A phenylalanine on a helix marks one side of this site, which extends across several strands to an acidic loop. The target is a cytoplasmic protein from Bacillaceae, and the binder is a nanobody.

Target: MRFPKDEDGQTLELLYKNGVDFNKKHQLDFFIVLENEKDAFELGRELEERNFMFTIEEDPETKEWVCCVTKEMYLDYDEIVSFQKELNKLSKPFNGYCDGWGTLVE

Starting nanobody: EVQLVESGGGVVQPGGSLRLSCAASGFPLRYSATAWYRQAAGIERELIASIIGGGITNYVDSVKGRFTISRDNSENTMYLQMNSLRAEDTGLYYCARINRRSSRPDYWGQGTLVTVSS

The predicted pose of the binder on its target:
Amino acid sequence: MRFPKDEDGQTLELLYKNGVDFNKKHQLDFFIVLENEKDAFELGRELEERNFMFTIEEDPETKEWVCCVTKEMYLDYDEIVSFQKELNKLSKPFNGYCDGWGTLVE
Amino acid sequence: EVQLVESGGGVVQPGGSLRLSCAASGFPLRYSATAWYRQAAGIERELIASIIGGGITNYVDSVKGRFTISRDNSENTMYLQMNSLRAEDTGLYYCARINRRSSRPDYWGQGTLVTVSS
Repeated sequence: MRFPKDEDGQTLELLYKNGVDFNKKHQLDFFIVLENEKDAFELGRELEERNFMFTIEEDPETKEWVCCVTKEMYLDYDEIVSFQKELNKLSKPFNGYCDGWGTLVE
Repeated sequence: EVQLVESGGGVVQPGGSLRLSCAASGFPLRYSATAWYRQAAGIERELIASIIGGGITNYVDSVKGRFTISRDNSENTMYLQMNSLRAEDTGLYYCARINRRSSRPDYWGQGTLVTVSS
């Protein structure tokens, strides 16, 4: 199985080597970091209007504001990169950026 | 400040019902992942039900069909409706907020005691 050499490709390679089934959809979690509560909840209103599944929390240890967007999708490099670009565009007006993704399924 | 406060525990006979409440402050439940945990004597807290984001719920097999998790976003309160209670449901019931990055609780309530006995 061939994977790109960037961070997204390395994550996919790890999942593949751990036996995750790439022929079915998985619940992927995408993490967006925001600077403050106001920005986080303004992003939340935008995501709610677009019917995304998400949560917003301030991490009690790091004090970061984190929005976790969950989407059911294939473990496909182009789809994952494309969705991260969409999330970055939605987050930029609120000083947010996508800070990785993962799935609990292995 | 994030706080979770449980209420509604008590003594009930087998087959009975109770409704637990978890009042949240310092964060909105509608944008959160939150859950009920149960702790019987001498055992670790166990996850029994969760609710996230747009209202997606999950239950462990031992309570499925008997317990219903819900929330009222306007009152910022989560509920656990417990029906067909059994002696093994006895324990301290906690509500918790789940950190989505770690998949672990980051805030807990103080717990409310449920006793199922004749």

Nothing here is measured: the structures and outcomes all come from prediction. Numbering is sequential along each chain and follows no antibody scheme, and every substitution is in the binder.

At the start, P28 and Y31 of CDR1 lie against that phenylalanine, target F41, while I52 and I56 of CDR2 cover target M53. CDR3 reaches across the strands to the loop around target P60.

## Variant 1: S102R

The S102R variant is predicted to bind the target better. The CDR3 serine has no steady partner, whereas arginine forms salt bridges with target D59 and E61. A long, positive side chain seems well suited to this acidic patch, and the variant becomes the working design.

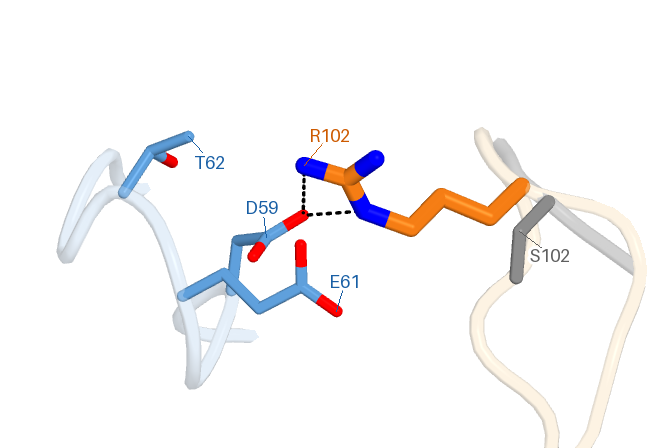
S102R, with the old side chain in gray, the new one in orange, and target D59, E61 and T62 in blue. The close-ups each come from a single predicted structure, whose polar contacts are dashed; the description keeps to bonds found in a majority of the models.

## Variant 2: I56W+R101F+R102Y

In the presence of I56W+R101F+R102Y, modelled binding appears greatly diminished. Tryptophan spreads from target M53 onto N51 and F52, but the CDR3 aromatics give up the salt bridges to target E64 and D99 (position 101) and D59 and E61 (position 102). Lost charge pairing plausibly outweighs the added surface, though the substitutions cannot be separated here.

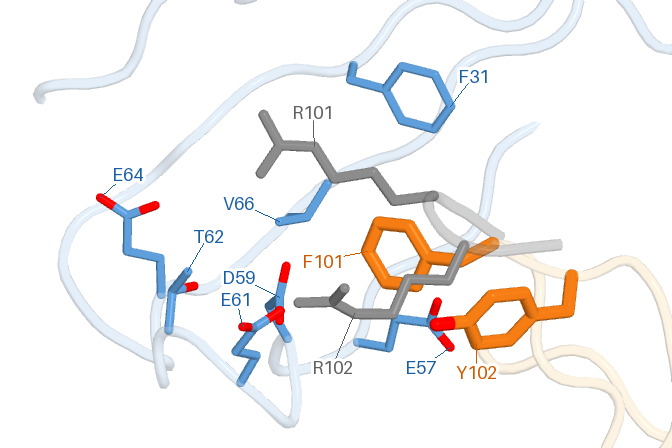
R101F and R102Y near target F31, D59, E61, E64 and V66.

## Variant 3: Y31N

Carrying Y31N, the nanobody is predicted to bind far more weakly than the working design. The tyrosine nestles against target F41, F54 and I56, hydrogen-bonds to E48 and pairs its backbone with that of target I56. Asparagine holds none of these contacts and the binder shifts, which suggests that the ring anchors CDR1.

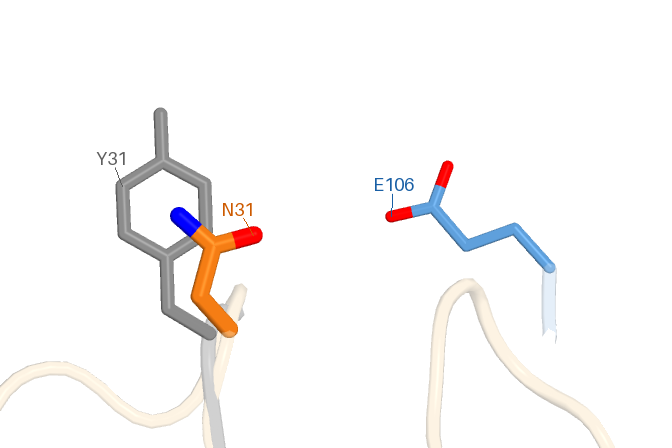
Y31N, with the old binder laid onto the new pose and target E106 drawn.

## Variant 4: G55R+I56G+N99R

The G55R+I56G+N99R variant binds much worse in the prediction. In CDR2, R55 only brushes target N51, and G56 gives up most of the contact with target M53. R99 trades a hydrogen bond to target D59 for a salt bridge to E57, while binder R97, D106 and Y107 lose contacts with target E58 and P60. Either loop could be responsible.

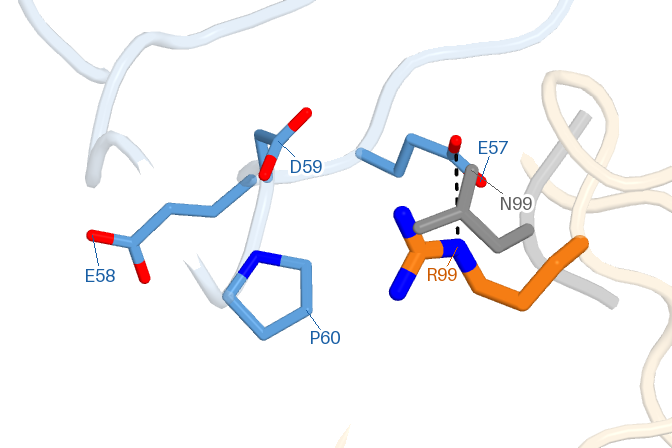
N99R beside target E57, E58, D59 and P60.

## Variant 5: S103Y

With S103Y present, computed binding appears enhanced. The CDR3 serine hardly reaches target L104, while tyrosine lies against both L104 and D29 and hydrogen-bonds to the aspartate. A ring with a polar tip seems to suit this mixed surface, and Y103 joins R102 in the working design.

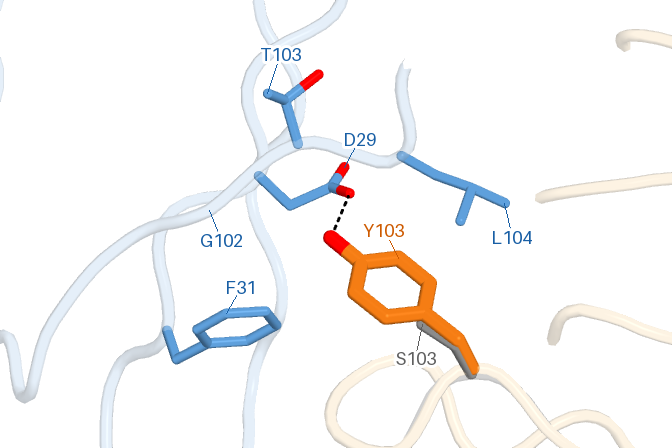
S103Y among target D29, F31, G102, T103 and L104.

## Variant 6: R102G

Carrying R102G, the nanobody is expected to be a weaker binder than the working design. The salt bridges to target D59 and E61 disappear, and neighboring R101 comes off target V66. This supports the idea that the arginine earns its place through charge pairing.

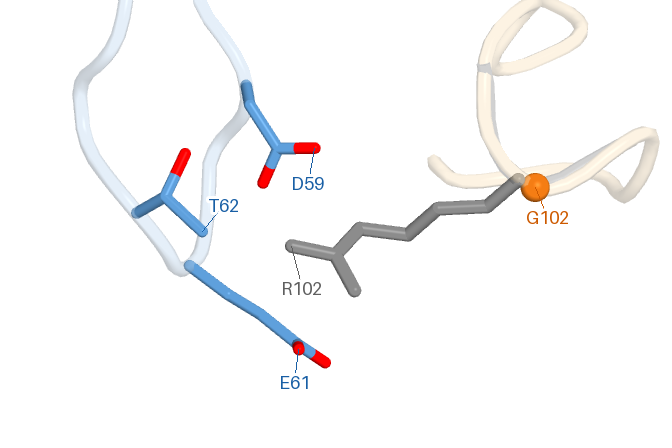
R102G beside target D59, E61 and T62.

## Variant 7: R101I

The R101I variant is predicted to bind far worse. Isoleucine still touches target F31 and V66 but cannot make the salt bridges to E64 and D99. Binder R97, N99 and Y107 also lose contacts along target E58 to P60. Hydrophobic contact alone seems insufficient here, and the charged tip may help hold the rest of CDR3 in place.

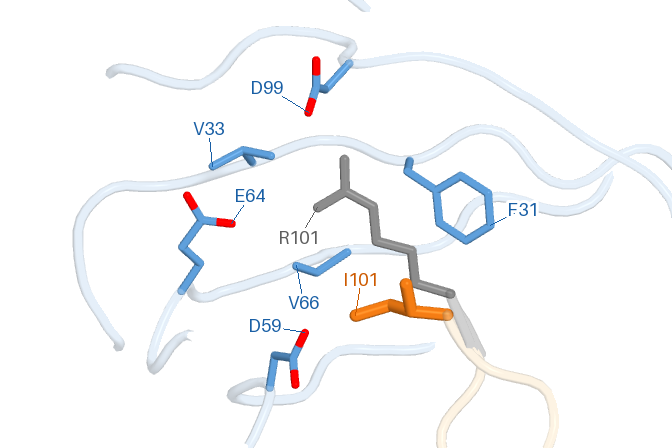
R101I among target F31, D59, E64, V66 and D99.

## Variant 8: G53V

In the presence of G53V, predicted binding appears diminished. This CDR2 glycine only grazes target F54 and T55, and valine rests against them more fully. The contacts do not explain the loss, though a branched side chain may strain the loop.

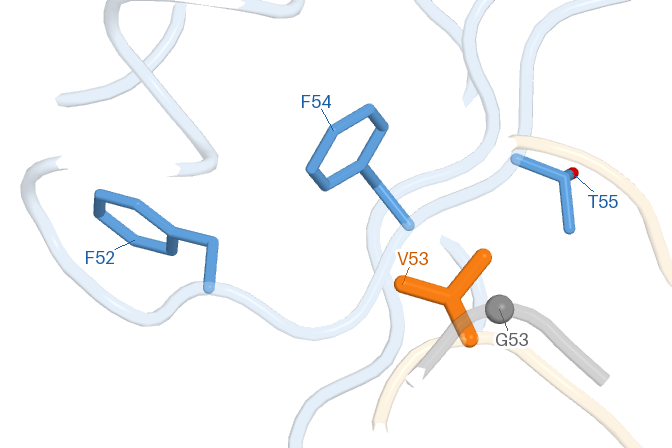
G53V next to target F52, F54 and T55.

## Variant 9: Y31R+A33Y+R100I

Carrying Y31R+A33Y+R100I, the nanobody is computed to be a far weaker binder, and it cannot be placed reliably on the target. The substitutions remove the CDR1 ring at position 31, enlarge an alanine near target T55 and take away the arginine that pairs with target D29. Losing Y31 may be enough, given Y31N, but this variant does not isolate it.

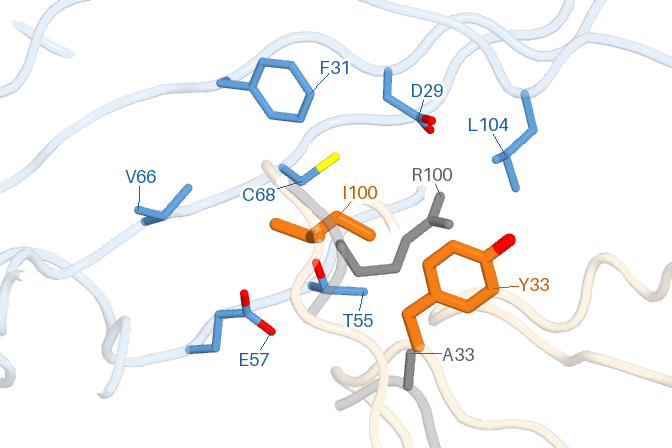
R100I and A33Y with target D29, F31, T55, E57 and C68.

## Variant 10: T57I

The T57I variant is predicted to bind about as well as the working design. Neither side chain at this CDR2 position makes lasting contact with the target, which fits the neutral result. Threonine stays.

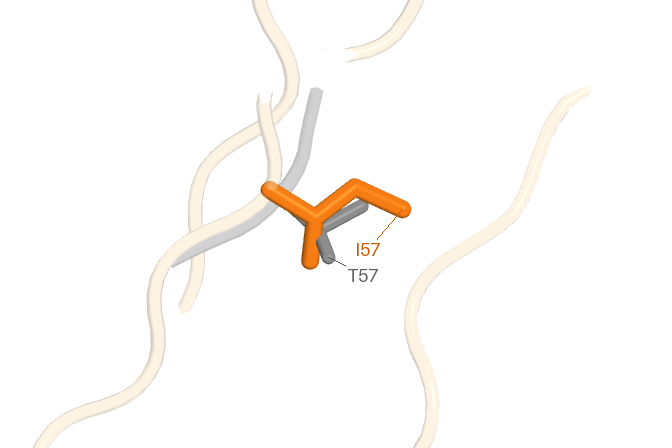
T57I, with no target residue close enough to be drawn.

## Variant 11: A33S

With A33S present, modelled binding appears diminished. Alanine and serine alike only skim target T55, so the contacts offer no explanation for the cost of this small CDR1 change.

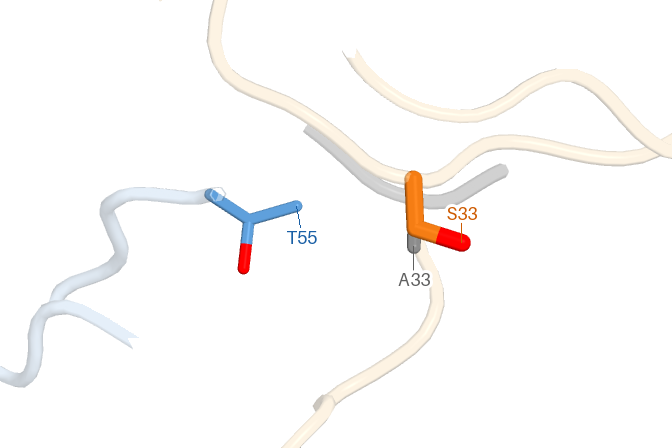
A33S beside target T55.

## Variant 12: R30N+Y31W+S32F

Carrying R30N+Y31W+S32F, the nanobody is expected to bind much more weakly than the working design. Tryptophan keeps the tyrosine's contacts and extends to target G44 and R45, while F32 reaches target F41, I56, E57 and W65. However, the salt bridge from R30 to target E48 goes, as do hydrogen bonds made by binder R97, N99 and Y103. A bulkier CDR1 may change how CDR3 sits, so more contact in one loop need not mean a better interface.

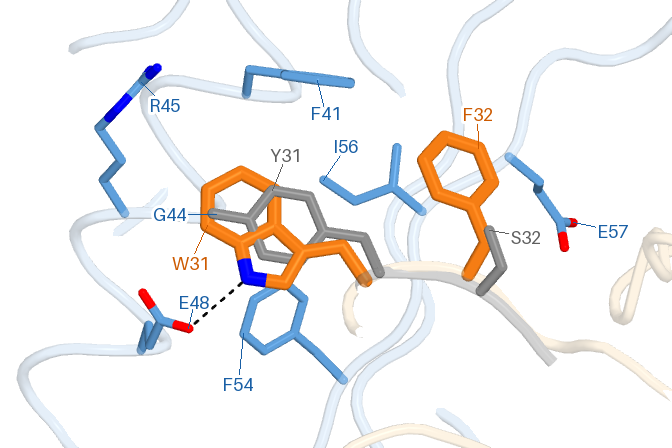
Y31W and S32F against target F41, G44, R45, E48, F54 and I56.

## Variant 13: R100N+R101Y+D106M

The R100N+R101Y+D106M variant binds far worse in the prediction, and its placement is too uncertain to read new contacts. Methionine removes a negative charge near target E57, but the variant also loses the arginines that pair with target D29, E64 and D99. Given R101I, position 101 is a likely contributor.

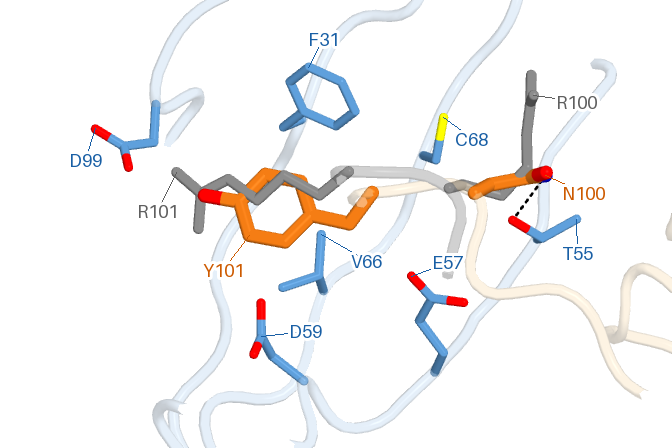
R101Y and R100N with target F31, T55, E57, V66, C68 and D99.

## Variant 14: I56G+N99R+R101F

In the presence of I56G+N99R+R101F, computed binding appears sharply diminished, again without a dependable model of the complex. The original side chains cover target M53, hydrogen-bond to D59 and pair with E64 and D99, respectively. Each substitution has appeared in another poor combination, but none has been tried alone.

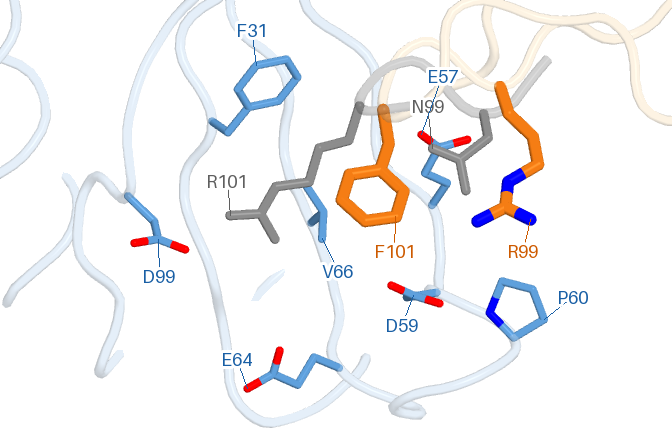
R101F and N99R with target F31, E57, D59, E64 and D99.

## Variant 15: P28I+T57I+R102T

Carrying P28I+T57I+R102T, the nanobody is predicted to be a much weaker binder. I28 meets target F41 as proline does, and I57 stays out of contact. Threonine forfeits the salt bridges to target D59 and E61, and binder R101 lets go of target E64 and V66. Weaker charge pairing probably contributes, though binder Y31 also loses its packing against target I56.

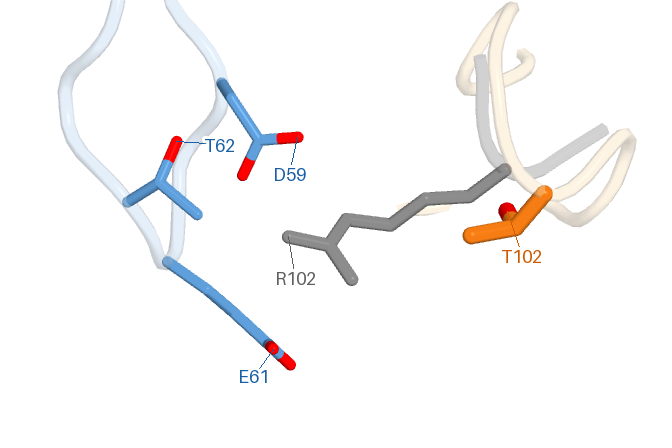
R102T beside target D59, E61 and T62.

## Variant 16: R100S

The R100S variant is expected to bind the target about equally well. Serine gives up the salt bridge to target D29 and the hydrogen bond to T70, but keeps the contact with C68 and the backbone hydrogen bond to E57. Its new hydrogen bond to target T55, and a salt bridge from R101 to target D59, may compensate. The working design keeps R100.

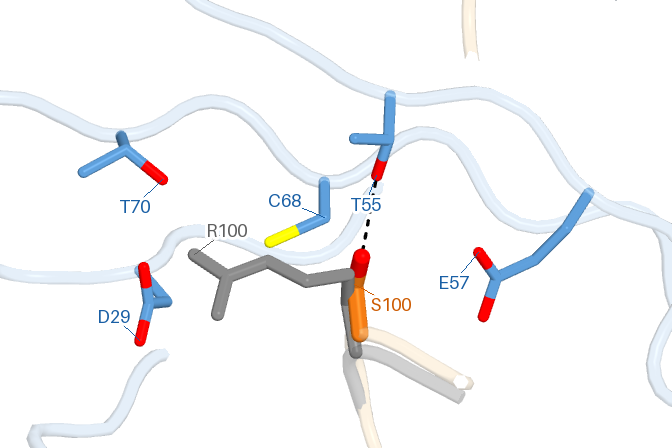
R100S among target D29, T55, E57, C68 and T70.

## Variant 17: G54I+G55D+T57I

In the presence of G54I+G55D+T57I, predicted binding appears enhanced. Where glycine has no steady contact, I54 leans on target E48 and F54, and binder Y31 now also touches target G44. D55 and I57 find no lasting partner, and T57I alone is neutral, so the packing of I54 is the likeliest explanation, though it is not isolated. All three substitutions enter the working design.

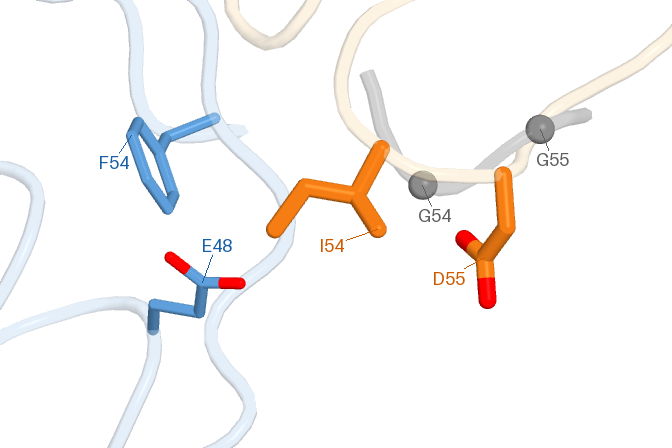
G54I and G55D near target E48 and F54.

## Variant 18: R97N

Carrying R97N, the nanobody is modelled as binding much like the working design. The hydrogen bond from this CDR3 arginine to the backbone of target E58 gives way to a glancing contact with E57, and binder N99 loses its bond to target D59. Those bonds seem dispensable, or are offset by a new contact between binder R30 and target F41. R97 is retained.

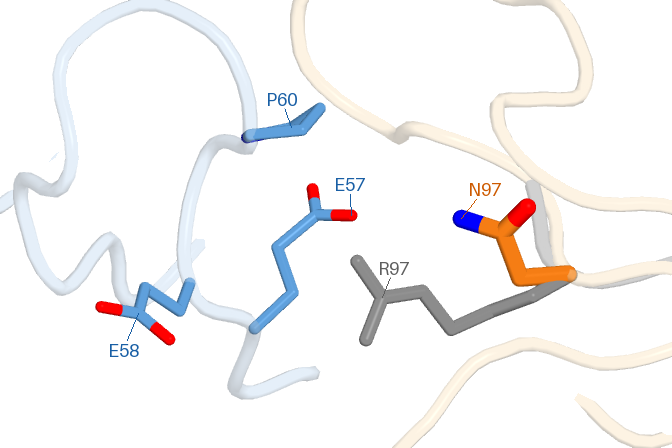
R97N near target E57, E58 and P60.

## Variant 19: L29F+R30I+N99R

The L29F+R30I+N99R variant is predicted to bind far worse. Position 29 remains without a target partner, and I30 exchanges the salt bridge to target E48 for contact with F41. R99 pairs with target D59, while binder R102 loses that partner and R104 loses target E61. The added arginine may compete with those already in CDR3, although the CDR1 changes could matter as much.

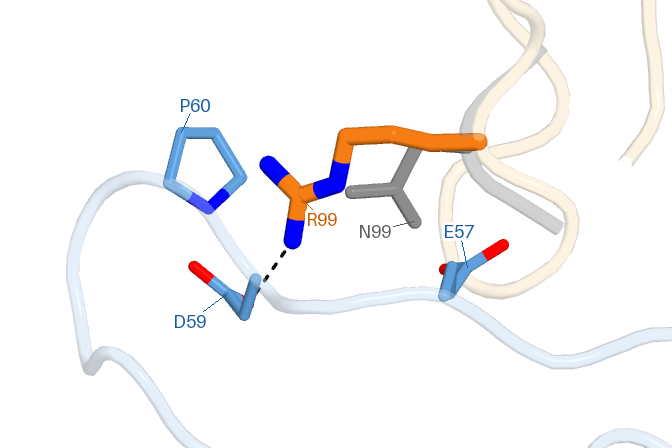
N99R beside target E57, D59 and P60.

## What the target wants

The best design is variant 17, which carries G54I+G55D+T57I+S102R+S103Y. It is predicted to bind far better than the starting nanobody, with a confidently modelled interface.

Final nanobody: EVQLVESGGGVVQPGGSLRLSCAASGFPLRYSATAWYRQAAGIERELIASIIGIDIINYVDSVKGRFTISRDNSENTMYLQMNSLRAEDTGLYYCARINRRRYRPDYWGQGTLVTVSS

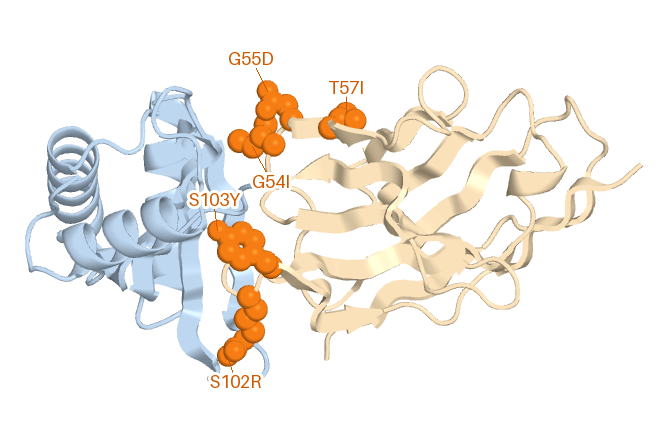
The whole final complex, with the target in pale blue, the binder in pale orange and the side chains that differ from the start as orange spheres.

On the helix side, the predictions favor a tyrosine at binder position 31, set against target F41, F54 and I56 and hydrogen-bonded to E48. With less certainty, because the evidence comes from combinations, they favor arginine at 30 for target E48 and isoleucines at 54 and 56 for target F54 and M53.

In CDR3, they favor arginine at 101, lying across target F31 and V66 to reach E64, and arginine at 102 for target D59 and E61. Tyrosine at 103 suits target D29 and L104. Placement seems to matter more than total positive charge, since binder position 97 tolerates asparagine and 100 tolerates serine, while every combination containing N99R fares badly.

The predictions argue against shrinking binder Y31, replacing R101 or R102 with uncharged residues, enlarging G53 or A33, and adding bulk at the expense of the salt bridges to the target's acidic loop.